# Design review: a minibinder against RimI

The starting design is a helical minibinder of 68 residues, modelled against the ribosomal protein S18 acetylase RimI from Cohaesibacter.

Target sequence: MCRKLPAIRYALAADIPDLQAIEVAAGSLFHKTPYSELALAPPLSAQTYETHFANKHPVFVAEIETNNEANQDQTRMVKAGFAVAAPLGEGLHLYELSVHKRDQGRGVGRALIKHVLTYAREKGFPCVTLTTYSDISWNGPFYRSAGFSILPTARANSELKTILQKEIDTGANAETRCIMHMDLARQ

Starting design: QAEEYVEVLKKNDRFFELFREAQLAIIAGESPEDLEIWKEFSDEQKEKLLEMLEFNKEYFPKFPAPAN

Co-folded model of the target and the binder:
Amino acid sequence: MCRKLPAIRYALAADIPDLQAIEVAAGSLFHKTPYSELALAPPLSAQTYETHFANKHPVFVAEIETNNEANQDQTRMVKAGFAVAAPLGEGLHLYELSVHKRDQGRGVGRALIKHVLTYAREKGFPCVTLTTYSDISWNGPFYRSAGFSILPTARANSELKTILQKEIDTGANAETRCIMHMDLARQ
Amino acid sequence: QAEEYVEVLKKNDRFFELFREAQLAIIAGESPEDLEIWKEFSDEQKEKLLEMLEFNKEYFPKFPAPAN
């Protein structure tokens, strides 16, 4: 039986605790890596999500079917991942893309990034940007396969430089934290 | 300081699990002290955990609203 694709919807305020739990679970993947302090990081605050909602920023949640014997005989929808994006300069910046540890490898991250890109095109954004660690093997190939490429900091606009510097000031590795971008206007 | 806490967590997988469960409890509006796993640890370890949770608030206190 073919596995159904994740269902993507806008997040609601009632989702906030579940998004925070996904973020904590996803962050545990950095434990015992060069970036293990990310496993320490608290999730985005409820106030941060509420600010996104108030400003009509796209926060997307992905839901998948599961047959959990511990709960019921029935198929249930569970929240498997989410994305947080918002305008930054002329582009759309992807601030967060998290997939629950238990649901990795099921196409959830791909579905979320595809949904963000579709949203950006429909809203007329000329590009999508993000920051990530260039030396984490699963992040770079994942975003490159979705059409992103590294944007050298020297060529980044002031808004992106400010975001990157703020991340470095709060502990990100200055040598490996990088900006990635995807132009949408020609594609 | 974050490197110090990372080393504490690397040395003890069970304590890392406590830290993660504590974060989830706080998200749910519950106390880490009510977790069954909490009882497995010494008073010194419990004190260190609370210190680490408080450090996280100060170290990652605010992500700016992206709408400015």
């Amino acid at each position: 039986m073919c596995r159904k694709l994740p269902a993507i919807r806008y997040a609601l305020a009632a989702d906030i605790p579940d998004l925070q739990a996904i973020e904590v679970a996803a962050g545990s993947l950095f434990h015992k890596t060069p970036y293990s302090e990310l496993a320490l990081a608290p999730p985005l605050s409820a106030q941060t999500y509420e600010t996104h909602f108030a400003n009509k920023h796209p926060v997307f949640v992905a839901e998948i079917e599961t047959n959990n014997e511990a709960n019921q005989d029935q198929t249930r929808m569970v929240k498997a991942g989410f994305a947080v994006a918002a305008p930054l300069g002329e582009g759309l910046h992807l601030y967060e893309l998290s997939v629950h540890k238990r649901d990795q490898g099921r196409g959830v991250g791909r579905a979320l990034i595809k949904h963000v890109l579709t949203y950006a095109r429909e809203k007329g954004f000329p590009c999508v940007t993000l920051t990530t660690y260039s030396d984490i093997s699963w992040n770079g190939p994942f975003y490159r396969s979705a059409g992103f490429s590294i944007l050298p900091t020297a060529r980044a606009n002031s808004e992106l430089k400010t975001i990157l510097q703020k991340e470095i000031d709060t502990g990100a590795n200055a040598e490996t934290r990088c900006i990635m971008h995807m132009d949408l206007a020609r594609q | 300081q974050a490197e110090e806490y990372v080393e504490v967590l690397k040395k003890n997988d069970r304590f890392f699990e406590l830290f993660r469960e504590a974060q989830l409890a706080i998200i749910a509006g519950e106390s880490p002290e009510d977790l069954e796993i909490w009882k497995e640890f010494s008073d010194e370890q419990k004190e260190k955990l609370l210190e680490m949770l408080e450090f996280n608030k100060e170290y990652f206190p605010k992500f700016p609203a992206p709408a400015n």

On the binder's first helix, V6, L9 and K10 lie along target K32, S36, E37 and L40. On the second, D13 forms a salt bridge with target K32, F16 rests against target S28, H31 and A39, and F19 meets target L40. Further along, binder R20 sits near target K101, while binder Q23, L24 and I27 cover the surface around target A21, V24 and P43. From the fourth helix, N56 and F60 reach target L40 through P42. All structures and changes in binding described here are computed predictions, untested by experiment.

1. A2→L makes predicted binding stronger, and this variant becomes the parent, the design that receives further mutations. The alanine, at the start of the first helix, only grazes target E37 and L40, whereas the longer leucine packs against E37. The binder also shifts, bringing its tail residues P64 and P66 against target T170 and Y133, so the benefit may not be purely local.

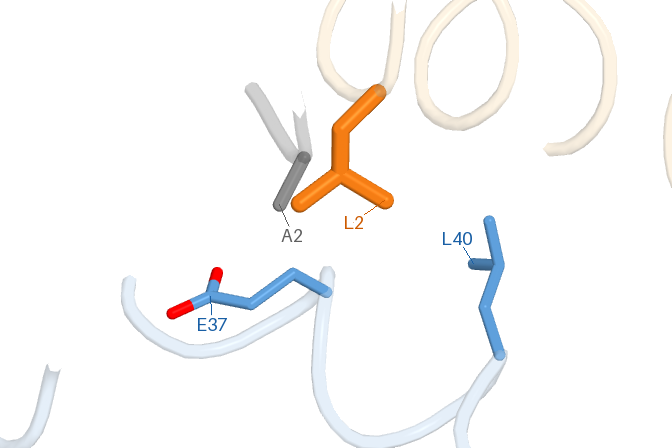
A2→L beside target E37 and L40, with the old side chain in gray, the new one in orange and target residues in blue. Each close-up shows one of several predicted models, with close polar atoms joined by dashes; the text goes by what most predictions agree on, which may be fewer bonds.

2. V6→A/L24→A is expected to hurt badly and is not kept. In the parent, V6 covers target E37 and L40, and L24 covers target A21 and V24. The variant cannot be placed reliably, so its contacts are unknown. Loss of nonpolar bulk on both helices is a plausible cause, though neither mutation can be singled out.

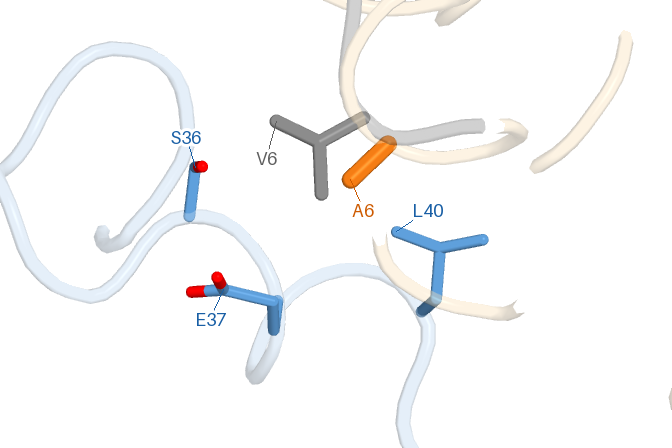
V6→A with target S36, E37 and L40.

3. With F16→H/I27→Y, predicted binding is much weaker, and the parent stays. The smaller, more polar histidine keeps the phenylalanine's contact with target S28 but loses H31 and A39. The nearby salt bridge from binder D13 to target K32 also disappears. Tyrosine extends the isoleucine's contact with target P43 to P42 and S45, but any benefit appears insufficient.

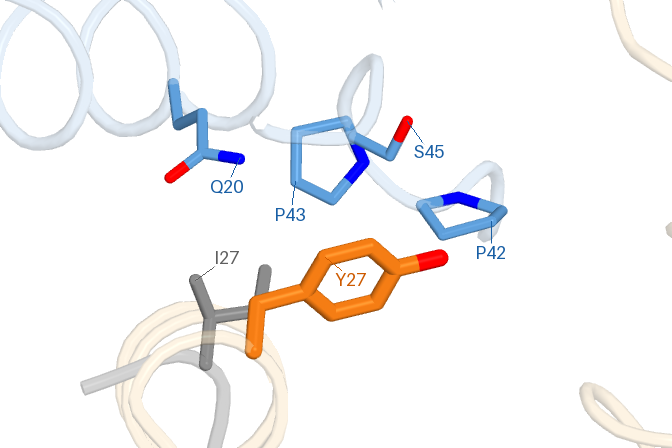
I27→Y with target Q20, P42, P43 and S45.

4. L2→W/K10→R weakens predicted binding and is set aside. Tryptophan still lies against target E37, and arginine stays on target K32 while adding a hydrogen bond to S36. The cost may lie elsewhere: binder V6 leaves target L40, and binder P66 leaves target Y133 and E167.

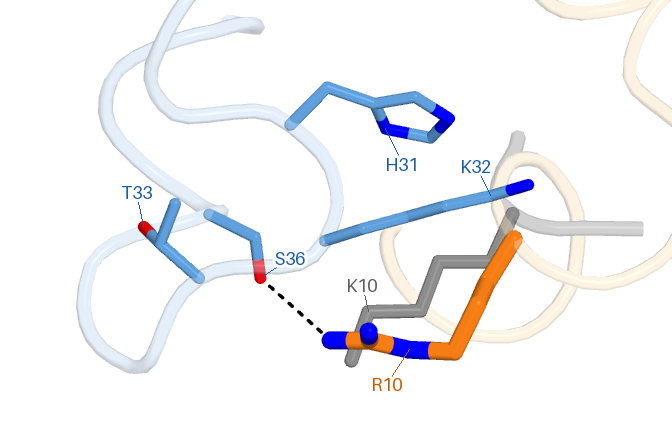
K10→R with target H31, K32, T33 and S36.

5. For D13→H/P66→I, predicted binding is far weaker, so the parent is unchanged. No dependable pose emerges. Histidine lacks the negative charge that pairs D13 with target K32, and isoleucine removes the rigid proline seated among target L38, Y133, E167 and R177. Either change could be responsible.

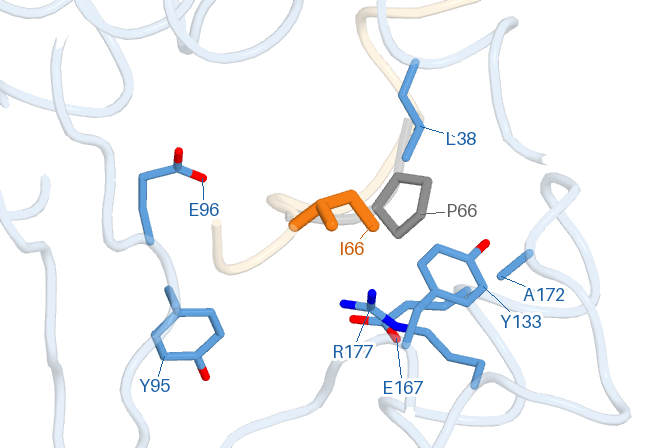
P66→I with target L38, Y133, E167, R177 and their neighbors.

6. V6→D/F63→T is expected to hurt greatly and is dropped. Aspartate hydrogen-bonds to target S36 but gives up the valine's nonpolar contact with target L40. Threonine loses the phenylalanine's faint touch on target T170, and the pose moves. Placing an acid beside target E37 is a plausible liability, although this pair does not isolate it.

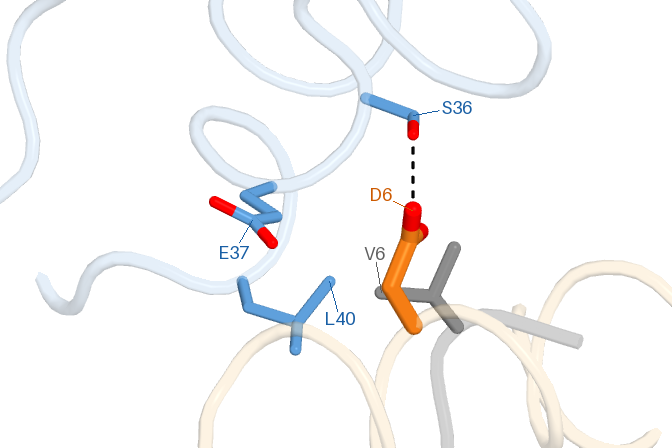
V6→D with target S36, E37 and L40.

7. N56→Y alone makes predicted binding much weaker, and the parent stands. The asparagine's amide hydrogen-bonds to the backbone of target L40, whereas tyrosine only leans on that residue. The binder shifts, and its P66 comes away from target Y133, E167 and R177. The ring probably both costs the bond and is too bulky for the original fit.

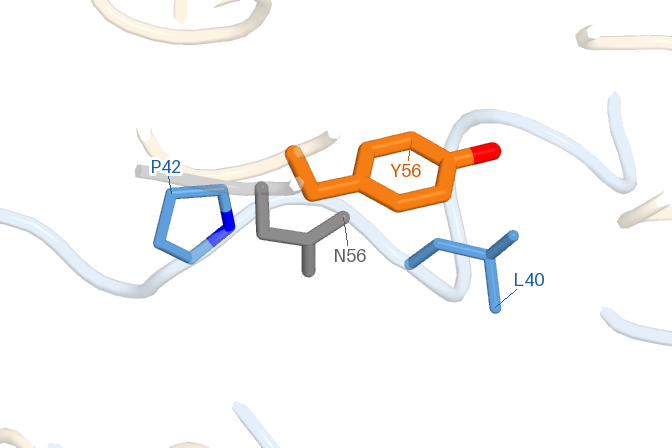
N56→Y with target L40 and P42.

8. F19→V/F63→Y gives far weaker predicted binding and is not carried forward. The short valine scarcely reaches target L40, which the phenylalanine covered, and binder V6 loses that leucine too. Tyrosine only brushes target E167, T170 and R177. Poorer burial of target L40 is a likely explanation, even though binder N56 now packs against it.

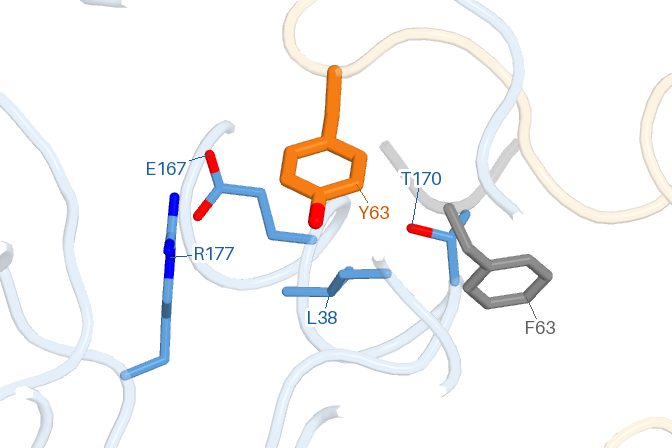
F63→Y with target L38, E167, T170 and R177, the old binder overlaid on the new pose.

9. R20→E/A65→L is expected to help, and both mutations join the parent. Arginine lay against target V24 and S28, while glutamate instead forms a salt bridge with target K101. In the tail, leucine makes only glancing contact, as alanine did. Matching the lysine's positive charge is the more evident explanation, but neither mutation is tested alone.

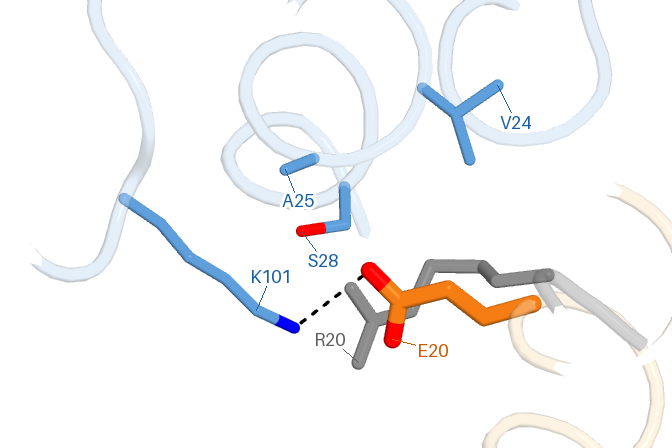
R20→E with target V24, A25, S28 and K101.

10. V6→I/Q45→E leaves predicted binding about the same, so the parent is retained. Isoleucine, branched and nonpolar like valine, preserves the contacts with target E37 and L40, though not S36. Binder position 45 has no lasting contact with the target as either residue.

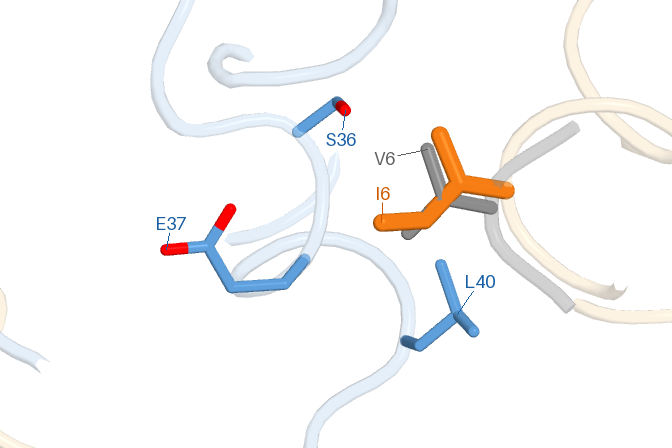
V6→I with target S36, E37 and L40.

11. With N56→Q/A67→K, predicted binding is much stronger, and this variant becomes the parent. Glutamine keeps the hydrogen bond to the backbone of target L40 and also reaches P42. Lysine trades the alanine's contact with target F30 for packing along E23, L38 and A41, forming a salt bridge with E23 and a hydrogen bond to the A41 backbone. Its own backbone stays bonded to target N139, and binder P66 gains a backbone hydrogen bond to target Y133. A better anchored tail probably matters, but the glutamine may share the credit.

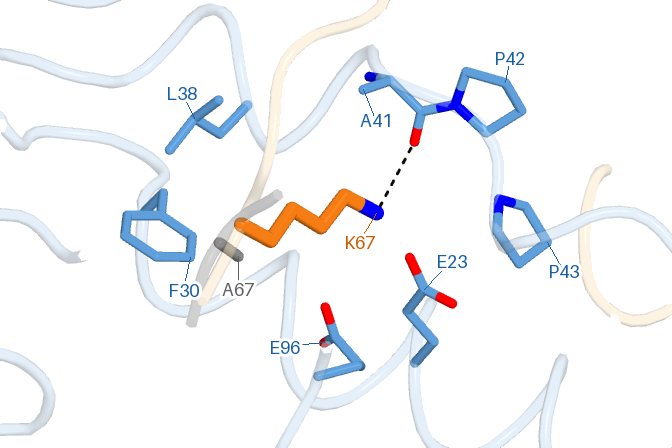
A67→K with target E23, F30, L38, A41 and their neighbors.

12. L2→F/F16→A is expected to hurt and is discarded. Phenylalanine at binder position 2 keeps target E37 and adds L40, but alanine at 16 no longer reaches target S28, H31 or A39. Uncovering that patch seems to outweigh any gain on the first helix.

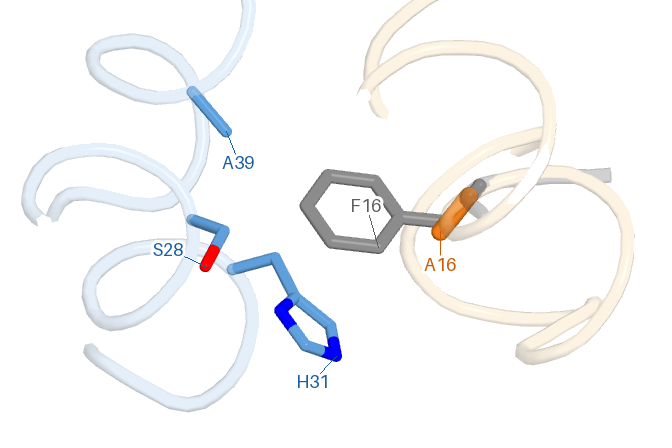
F16→A with target S28, H31 and A39.

13. L9→F/K10→Q makes little difference to predicted binding and is not adopted. Phenylalanine covers target L40 as leucine did. Glutamine replaces a loosely placed lysine and hydrogen-bonds to target S36, while binder D13 gains a hydrogen bond to target H31. Such surface bonds may do little more than replace bonds to water.

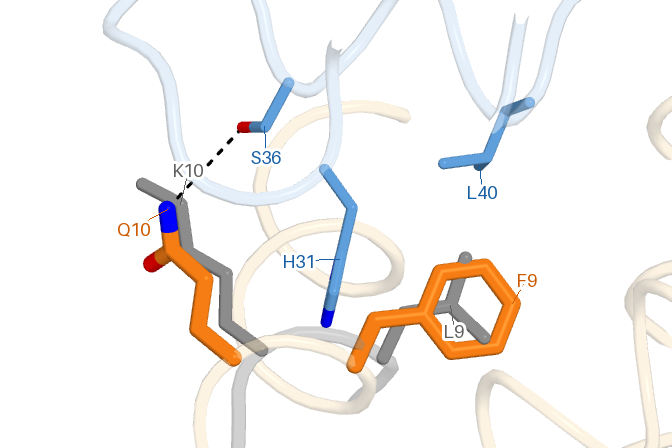
L9→F/K10→Q with target H31, S36 and L40.

14. After K62→R, predicted binding is weaker, so lysine stays. The lysine hardly meets target T170, and arginine has no stable contact, so local contacts explain little. Elsewhere, binder Y59 and F60 engage target T170 while binder P64 loses its backbone bond to it. Binder L2 and L65 also leave target E37 and G171, respectively, suggesting an indirect cost.

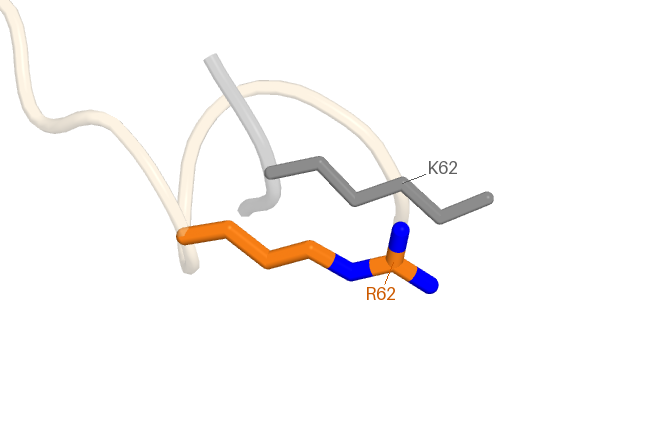
K62→R, with no target residue near enough to be drawn.

15. L2→Y/K67→E is expected to hurt severely and is rejected. Tyrosine keeps target E37 and adds L40, but glutamate loses every contact the lysine made, including the salt bridge to target E23. The pose shifts, and binder P64 lets go of target T170. Repulsion between the new acid and target E23 plausibly displaces the tail.

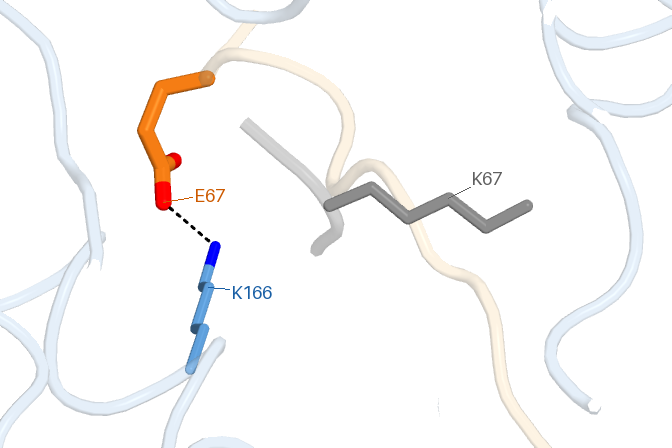
K67→E with target K166, the old binder overlaid on the new pose.

16. F63→N leaves predicted binding essentially unchanged, and the parent is kept. Both side chains merely skim target T170. The ring appears dispensable in this parent, which points toward V6→D and F19→V as the likelier causes of the losses in variants 6 and 8.

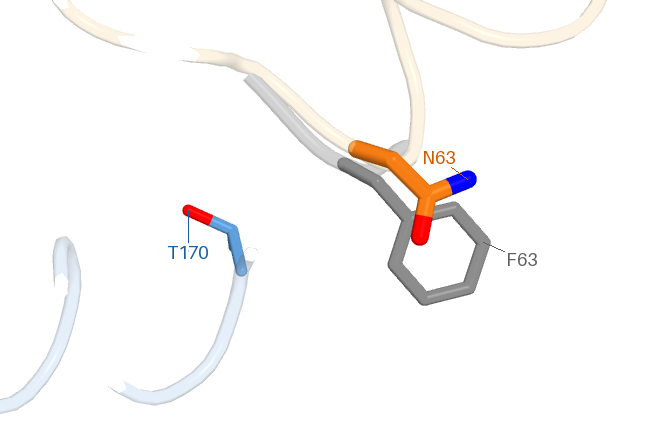
F63→N with target T170.

The best design is variant 11, carrying A2→L/R20→E/N56→Q/A65→L/A67→K, and its predicted binding is far stronger than that of the start. Its confidently modelled interface includes the end of the tail, where binder N68 lies against target Y95, E96 and Y143.

Final design: QLEEYVEVLKKNDRFFELFEEAQLAIIAGESPEDLEIWKEFSDEQKEKLLEMLEFQKEYFPKFPLPKN

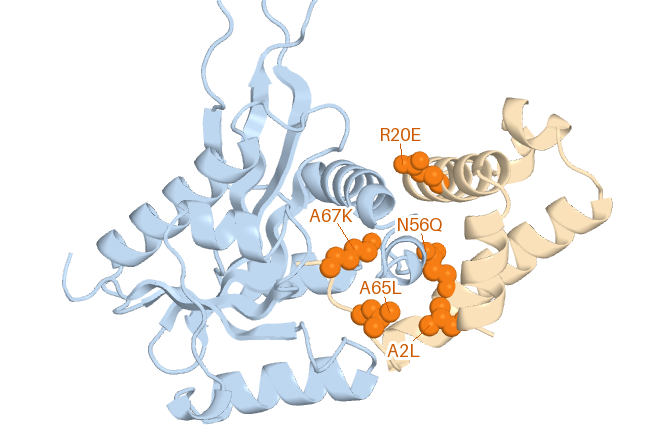
The final complex, with the target in pale blue, the binder in pale orange and side chains that differ from the start as orange spheres.

Against this target, the predictions favor nonpolar cover over target E37 and L40 through P42: leucine at binder position 2, valine or isoleucine at 6, leucine or phenylalanine at 9, and phenylalanine at 19, alongside the untested F60. They also favor keeping binder F16 against target S28, H31 and A39, and binder L24 against target A21 and V24.

The favored charges are complementary, with binder D13 facing target K32, binder E20 facing target K101, and binder K67 facing target E23. Binder position 56 suits an amide that can bond to the target L40 backbone, and proline is worth retaining at 66, while positions 45 and 63 look permissive. The predictions disfavor shrinking the nonpolar anchors, acids at 6 or 67, tyrosine at 56 and arginine at 62. Only the last two of these warnings rest on single mutations, and the others are inferred from pairs.